The surface this nanobody covers is a stretch of β-strands, their adjoining loops and a neighbouring helix on a DUF1444 family protein from Nitrogeniibacter aestuarii. Every structure and every verdict on binding here comes from computation, not measurement.

Target sequence: MSNMLNVREAIACIKVGAPDMDGDAALHLTGDDAPVLTPLGANMNIAYLVDDGASLVYVQARHLDQLDGRRDRLARLGLRNLMKLAGERMKVRTYNNIYAVFLDGHFEASLTLLNELWDETLAGMVPNGPIVAMPTRDVLAFCDAESRQGIAELQDMVARVWRDGTPDHALSRDLFYRTEQRWKTMRSASMR

Starting nanobody: DVQLVESGGGLVQPGGSLRLSCAASGRTVSTIDMGWFRQAPGKEREFVVAILKSGITVDAVSLEGRFTISRDNAKNTVYLQINSLRPEDTAVYYCASSKGGTLVGIQNPDSADYWGQGTLVTVSS

Folding the sequences together gives this model.
Amino acid sequence: MSNMLNVREAIACIKVGAPDMDGDAALHLTGDDAPVLTPLGANMNIAYLVDDGASLVYVQARHLDQLDGRRDRLARLGLRNLMKLAGERMKVRTYNNIYAVFLDGHFEASLTLLNELWDETLAGMVPNGPIVAMPTRDVLAFCDAESRQGIAELQDMVARVWRDGTPDHALSRDLFYRTEQRWKTMRSASMR
Amino acid sequence: DVQLVESGGGLVQPGGSLRLSCAASGRTVSTIDMGWFRQAPGKEREFVVAILKSGITVDAVSLEGRFTISRDNAKNTVYLQINSLRPEDTAVYYCASSKGGTLVGIQNPDSADYWGQGTLVTVSS
């Protein structure tokens, strides 16, 4: 059985700060057992997950030998596999003045990592650039940046997700706008 | 210069199904966004479903997944499958596209430049 993790199938996945997807034990792994993480800022990271048929498993430092130790290759593969998953399963639904994105229940918020998606595929839906909400890993919603009603609806959706405390797999209560292929937190002043 | 011709409308009973067709000419349907809109008596034209040139589909949550768009590149045709028909689905259904090939602000009928003549769907017992 040895092994057996195929690193070339890894999918890029957003994780929050003290990123504890399956419990605190993963945060204490060091050396060759440490998960490979790419920092995103704002207390977020990219992890790389492989579906072994039974669960999603972190790519760990020891697995990088399959890529000659190259973290940059893992990052590129992770994004390419995420884009492939999006092409195969992604659906968008309109709701009032926002768009809700559906994928597989694991990687919806991670779609924010795909520059081609936002620069090309969805660009017509957001002619003034996107505003997104990603309150949990499996929730992604967006609207056009000039849609005042859409922004209010995204804020309401986020508030509903946190109504009864911190949700499972929480990521952020903030809204984000995109500039120069980077996501930035919307400040209250831009919402007045 | 896209020409769009809808067909397949008719009188159906509640709970039934219907498939509408939109035959396109002037452009290949796989290179442009294509949408379905509808206009019920006394109402403004409203978005139903679209297929982007990439193949990604967009539908309205309020329609509860009852409306499915697909395309057949060999026939240069887009289809609208309507299931579980209800009396409130009674409307003229229009196929639409844009001059630039992209439906900008996809839910807004003003995003489309080219429209078919429409095909009437009546849902009545």

Numbering runs sequentially along each chain. The binder's T57, D59 and V61, in and just after CDR2, form backbone hydrogen bonds with target V92 and T94, and D59 makes a salt bridge with target R93. CDR3 reaches target Y99 and G124. Each step edits the incumbent, the best binder so far.

Q: How does predicted affinity change with D59Y/G105T/I106V?

A: It falls, and the incumbent stays. Y59 keeps the backbone pairing but, being uncharged, loses the salt bridge to target R93. T105 loses the hydrogen bond to target G124. These losses may outweigh the contacts V106 gains with target T94 and N97.

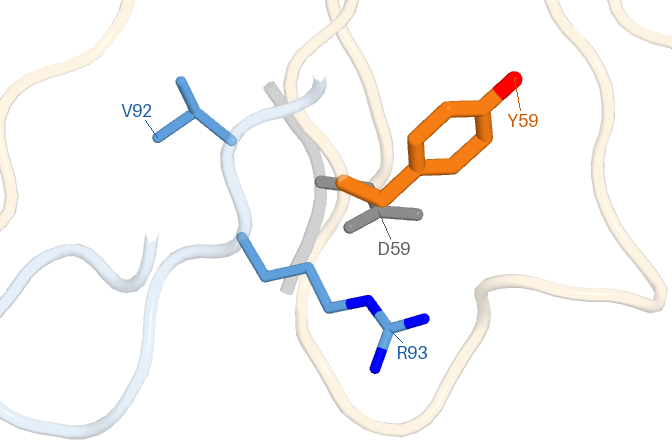
D59Y beside target V92 and R93, with the old side chain gray, the new one orange and target residues blue. The close-ups each come from a single predicted structure, whose polar contacts are dashed; a bond that most other predictions lack is treated as absent in the text.

Q: Does the L52I/S54G/T57I variant hold the target more tightly?

A: Seemingly not; its predicted grip stays similar, and the edits are dropped. I52 rests more fully against target T121, while G54 loses a faint contact there. I57 keeps the hydrogen bond to target V92, which uses only backbone atoms.

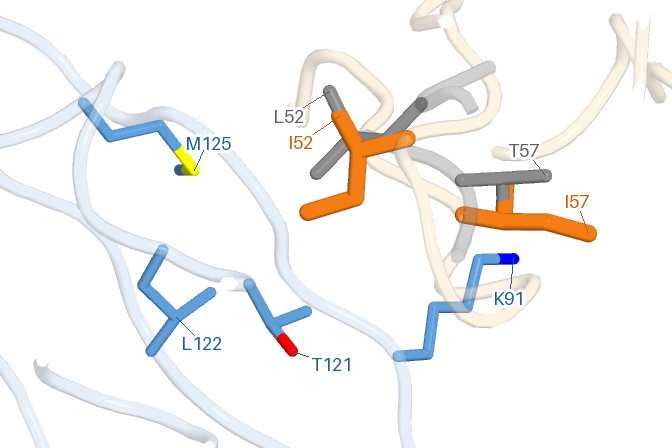
T57I and L52I near target K91, T121, L122 and M125.

Q: Can you tell me whether T57L/V58I/D59Q weakens or strengthens the grip?

A: It greatly weakens the predicted grip, so the incumbent stands. Binder V58 had nestled against target V92 and M125, and D59 had paired with target R93. Losing that charge may matter, but the variant cannot be placed reliably, so its contacts are unknown.

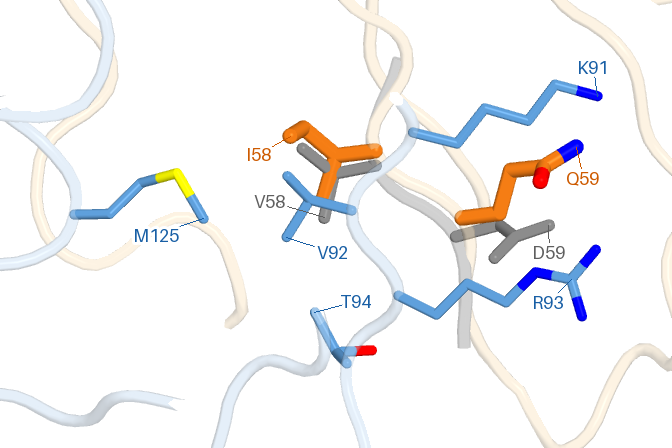
D59Q and V58I near target V92, R93, T94 and M125.

Q: What happens to predicted affinity with L52I/S54R/G105S?

A: It holds steady, and nothing is carried forward. R54 reaches target M83 and forms a salt bridge with target E116, I52 meets target T121, and S105 preserves the backbone bond to target G124. The added contacts bring no clear gain, perhaps because immobilising a flexible, well-hydrated arginine has a cost.

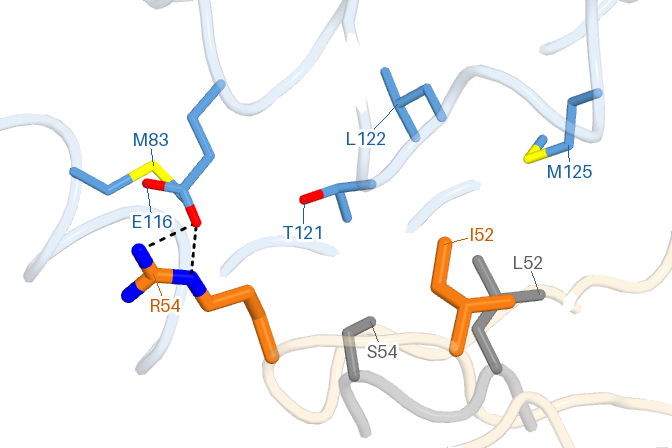
S54R and L52I near target M83, E116 and T121.

Q: Does T28P/I106G/Q107P give a tighter hold?

A: Seemingly not; the modelled grip loosens, and the incumbent remains. G106 has no side chain to lay against target Y99, and P107 loses glutamine's hydrogen bonds to target T94 and N96. Binder position 28 makes no lasting contact either way, so the CDR3 edits are the likelier cause.

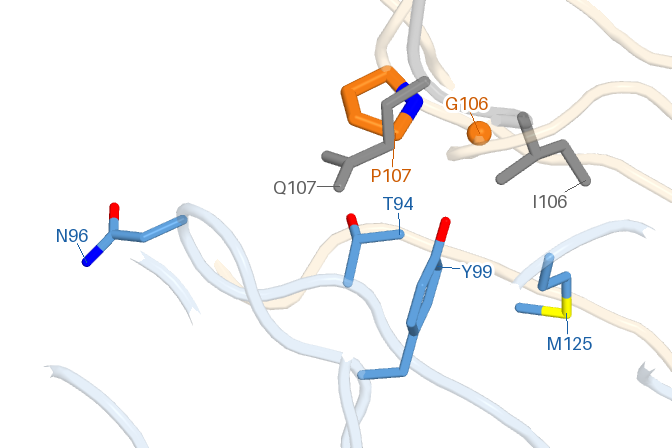
Q107P and I106G near target T94, N96 and Y99.

Q: Would you say I56L/G105L/Q107N weakens or strengthens the grip?

A: It strengthens the predicted grip, and this variant becomes the incumbent. L56 keeps target M90 and trades T121 for V92. L105 exchanges the backbone bond to target G124 for packing against target Y99 and M125. The shorter N107 gives up its predecessor's hydrogen bonds and lies against target N97, while binder I106 gains target T94 and N97. Better burial of nonpolar surface is a plausible reason, though no edit can be credited alone.

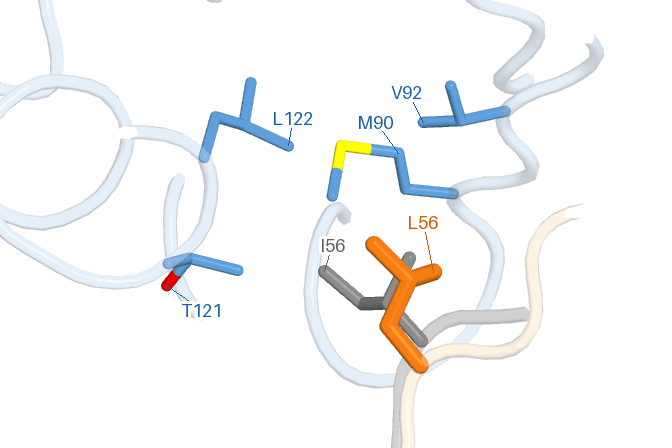
I56L among target M90, V92, T121 and L122.

Q: How does predicted affinity respond to V58I/L105S/I106V?

A: It falls sharply, and the edits are discarded. Small, polar S105 only grazes target Y99 and M125, and V106 keeps target Y99 but loses T94, N97 and I98. I58 adds contact with target M125, apparently too little to offset the thinner CDR3 packing.

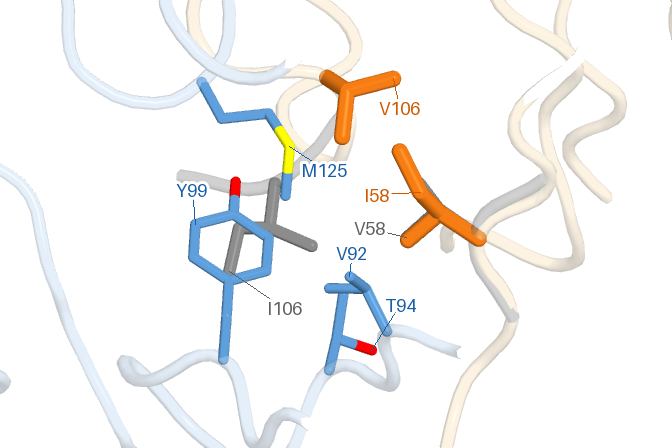
I106V and V58I near target V92, T94, Y99 and M125, with the old binder laid onto the new pose.

Q: Does the G100S/T102R/S111G variant hold on more tightly?

A: Seemingly yes; predicted binding improves, making it the incumbent. R102 lies against target G124 as threonine did, and binder positions 100 and 111 make no lasting contact before or after. The contacts of the edited residues do not explain the gain.

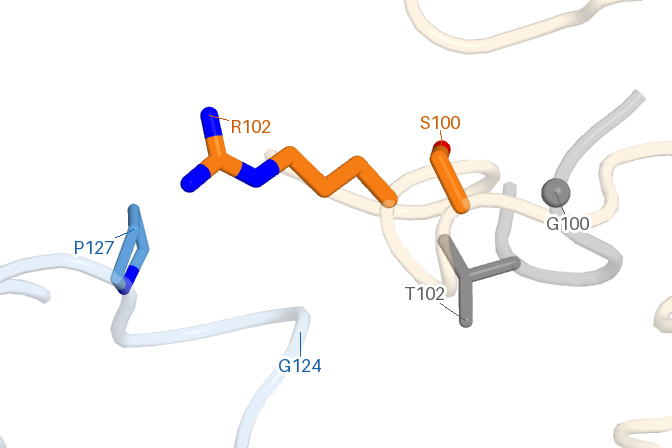
T102R and G100S with target G124 and P127, the old binder laid onto the new pose.

Q: Is the grip weakened or strengthened by G101N/V104L/I106L?

A: It is predicted to be much weaker, and the incumbent stays. Binder I106 had fitted against target T94, N97, I98 and Y99, whereas G101 and V104 made little or no contact. Leucine's different branching may suit that site poorly, but there is no trustworthy model of the new complex.

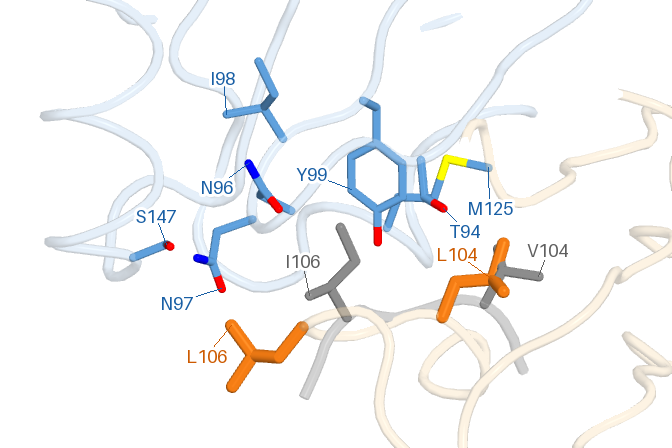
I106L and V104L near target T94, N97, I98, Y99 and M125.

Q: What does L52I/L56I/L105I do to predicted affinity?

A: It drops steeply, so the leucines stay. I52 presses against target T121 and M125, I56 retains target M90, and I105 retains target M125 while adding P127. These contacts do not account for the loss, though branching closer to the backbone might strain a loop.

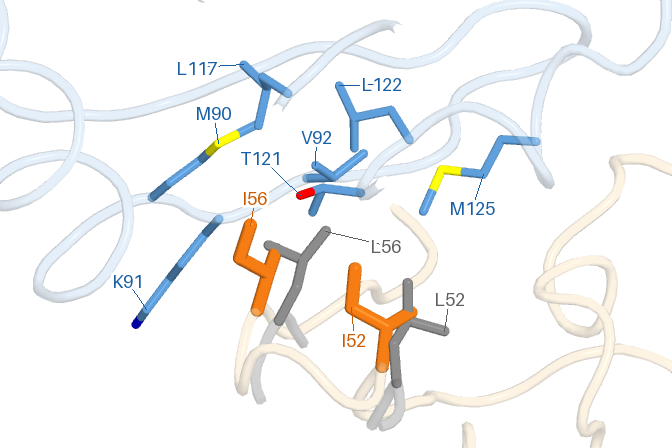
L56I and L52I near target M90, V92, T121 and M125.

Q: Does S54N/V58T/D59G tighten the hold on the target?

A: Seemingly not; the computed grip loosens greatly, and the incumbent stands. The variant's placement is uncertain. T58 puts a hydroxyl where valine met nonpolar target V92, and G59 removes the charge that paired with target R93. Either could matter more than replacing S54, which only brushed target T121.

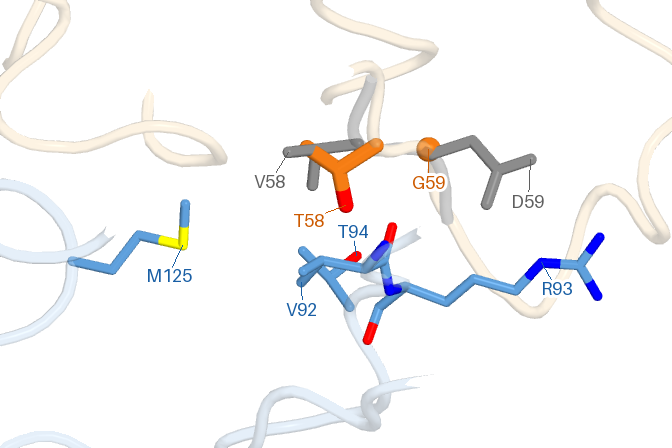
D59G and V58T near target V92, R93 and T94, with the variant laid onto the earlier design's pose.

Q: Can you say whether G101Q/I106Q/N107Y weakens or strengthens the grip?

A: It weakens the predicted grip severely and is not kept. No dependable binding arrangement emerges. Q106 brings a polar amide to a site isoleucine had filled, and bulky Y107 replaces an asparagine hydrogen-bonded to target N97, so either may disrupt the fit.

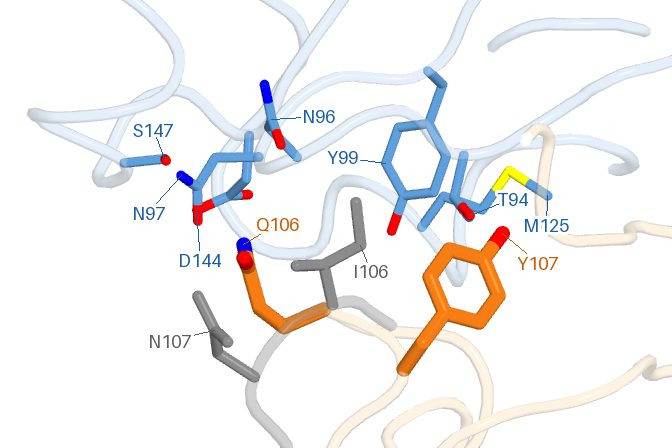
I106Q and N107Y near target T94, N96, N97 and Y99.

Q: Where does predicted affinity go with T57P/V104I/I106L?

A: It falls a long way, leaving the incumbent in place. L106 touches the same target residues as isoleucine but loses the backbone hydrogen bond to target Y99. Yet I104 gains such a bond, and P57 bonds to target V92, so the contacts offer no clear explanation.

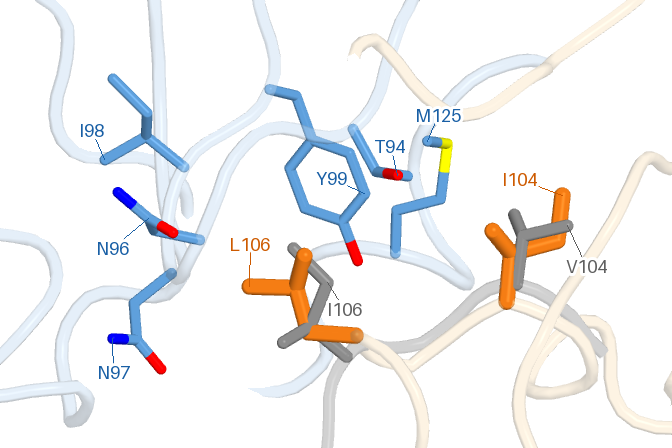
I106L and V104I near target T94, N97, I98, Y99 and M125.

Q: Does the D59G/R102K/V104I variant cling more tightly?

A: Seemingly not; its predicted grip is far looser, and it is set aside. Its contacts cannot be assigned with confidence. K102 and I104 keep the general chemistry that faced target G124 and M125, while G59 cannot form the salt bridge to target R93, making it a reasonable suspect.

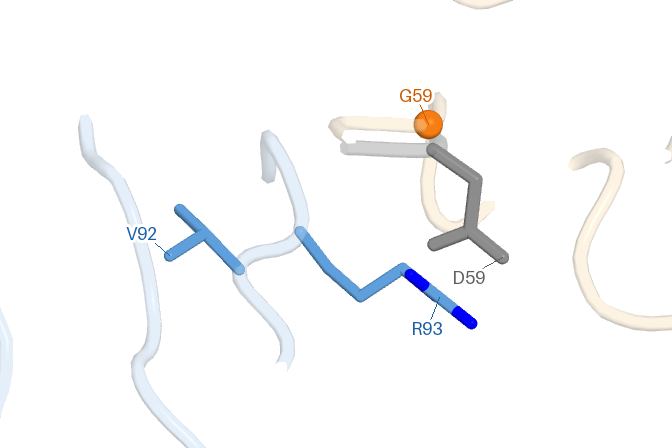
D59G beside target V92 and R93.

Q: Would you expect R102I/V104P/I106G to weaken or strengthen the grip?

A: It weakens the modelled grip greatly, and the incumbent remains. I102 still meets target G124, but P104 and G106 make no lasting contact. Vacating the site formed by target T94, N97, I98 and Y99 probably costs the most.

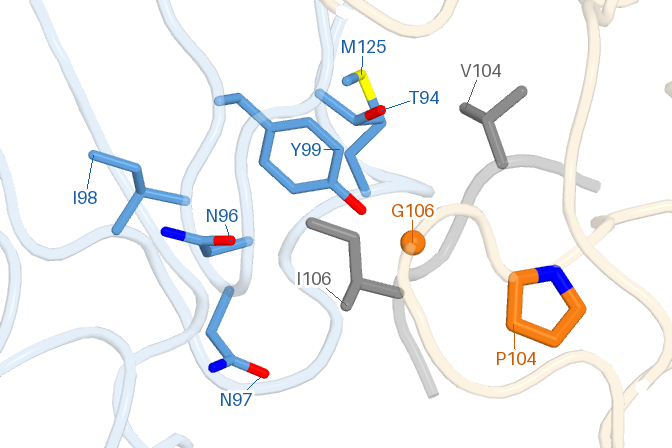
I106G and V104P near target T94, N97, I98, Y99 and M125.

Q: What change in predicted affinity follows L52F/L56F/R102S?

A: It falls heavily, and the edits are dropped. F52 reaches target M125 and F56 spans target M90 and T121, but S102 leaves target G124. Binder D59 also loses its backbone bond to target V92, and L105 comes off target M125, suggesting that the large rings displace their neighbours.

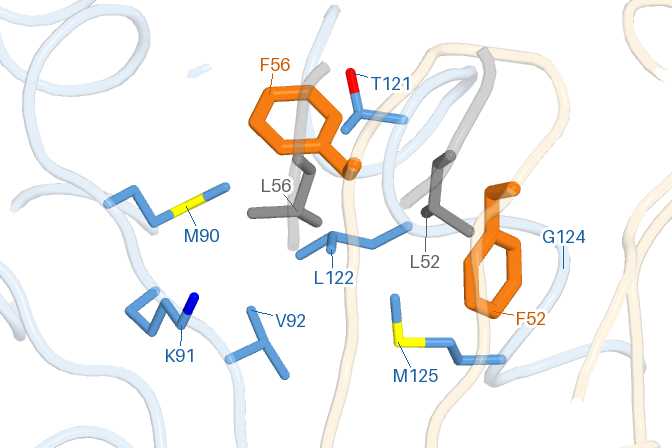
L56F and L52F near target M90, V92, T121 and M125.

The best design overall carries I56L/G105L/Q107N and G100S/T102R/S111G. It is predicted to bind far better than the start, with a confidently modelled interface.

Final nanobody: DVQLVESGGGLVQPGGSLRLSCAASGRTVSTIDMGWFRQAPGKEREFVVAILKSGLTVDAVSLEGRFTISRDNAKNTVYLQINSLRPEDTAVYYCASSKSGRLVLINNPDGADYWGQGTLVTVSS

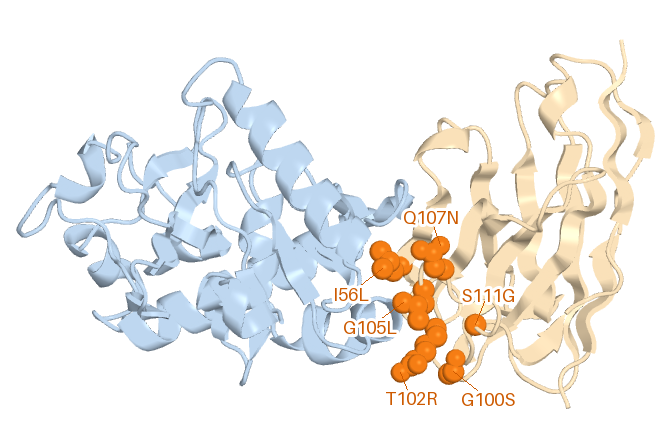
The whole final complex, with the target pale blue, the binder pale orange and side chains that differ from the start as orange spheres.

So what does this target want? The predictions favor backbone pairing with target V92 and T94 through binder D59 and V61, with aspartate at 59 to meet the charge of target R93. Nonpolar binder side chains surround that pairing: F47 against target T94, L56 against target M90, V58 against target V92, and V61 against target R93 and Y95. In CDR3, they favor leucine at 105 over target M125, isoleucine at 106 against target T94, N97, I98 and Y99, and asparagine at 107 bonding to target N97, with R102 beside target G124.

They argue against removing the charge at 59, shrinking or reshaping I106, and crowding positions 52 and 56 with aromatic rings. Because the edits came in groups, each preference is an inference, and added contacts alone do not ensure better predicted binding.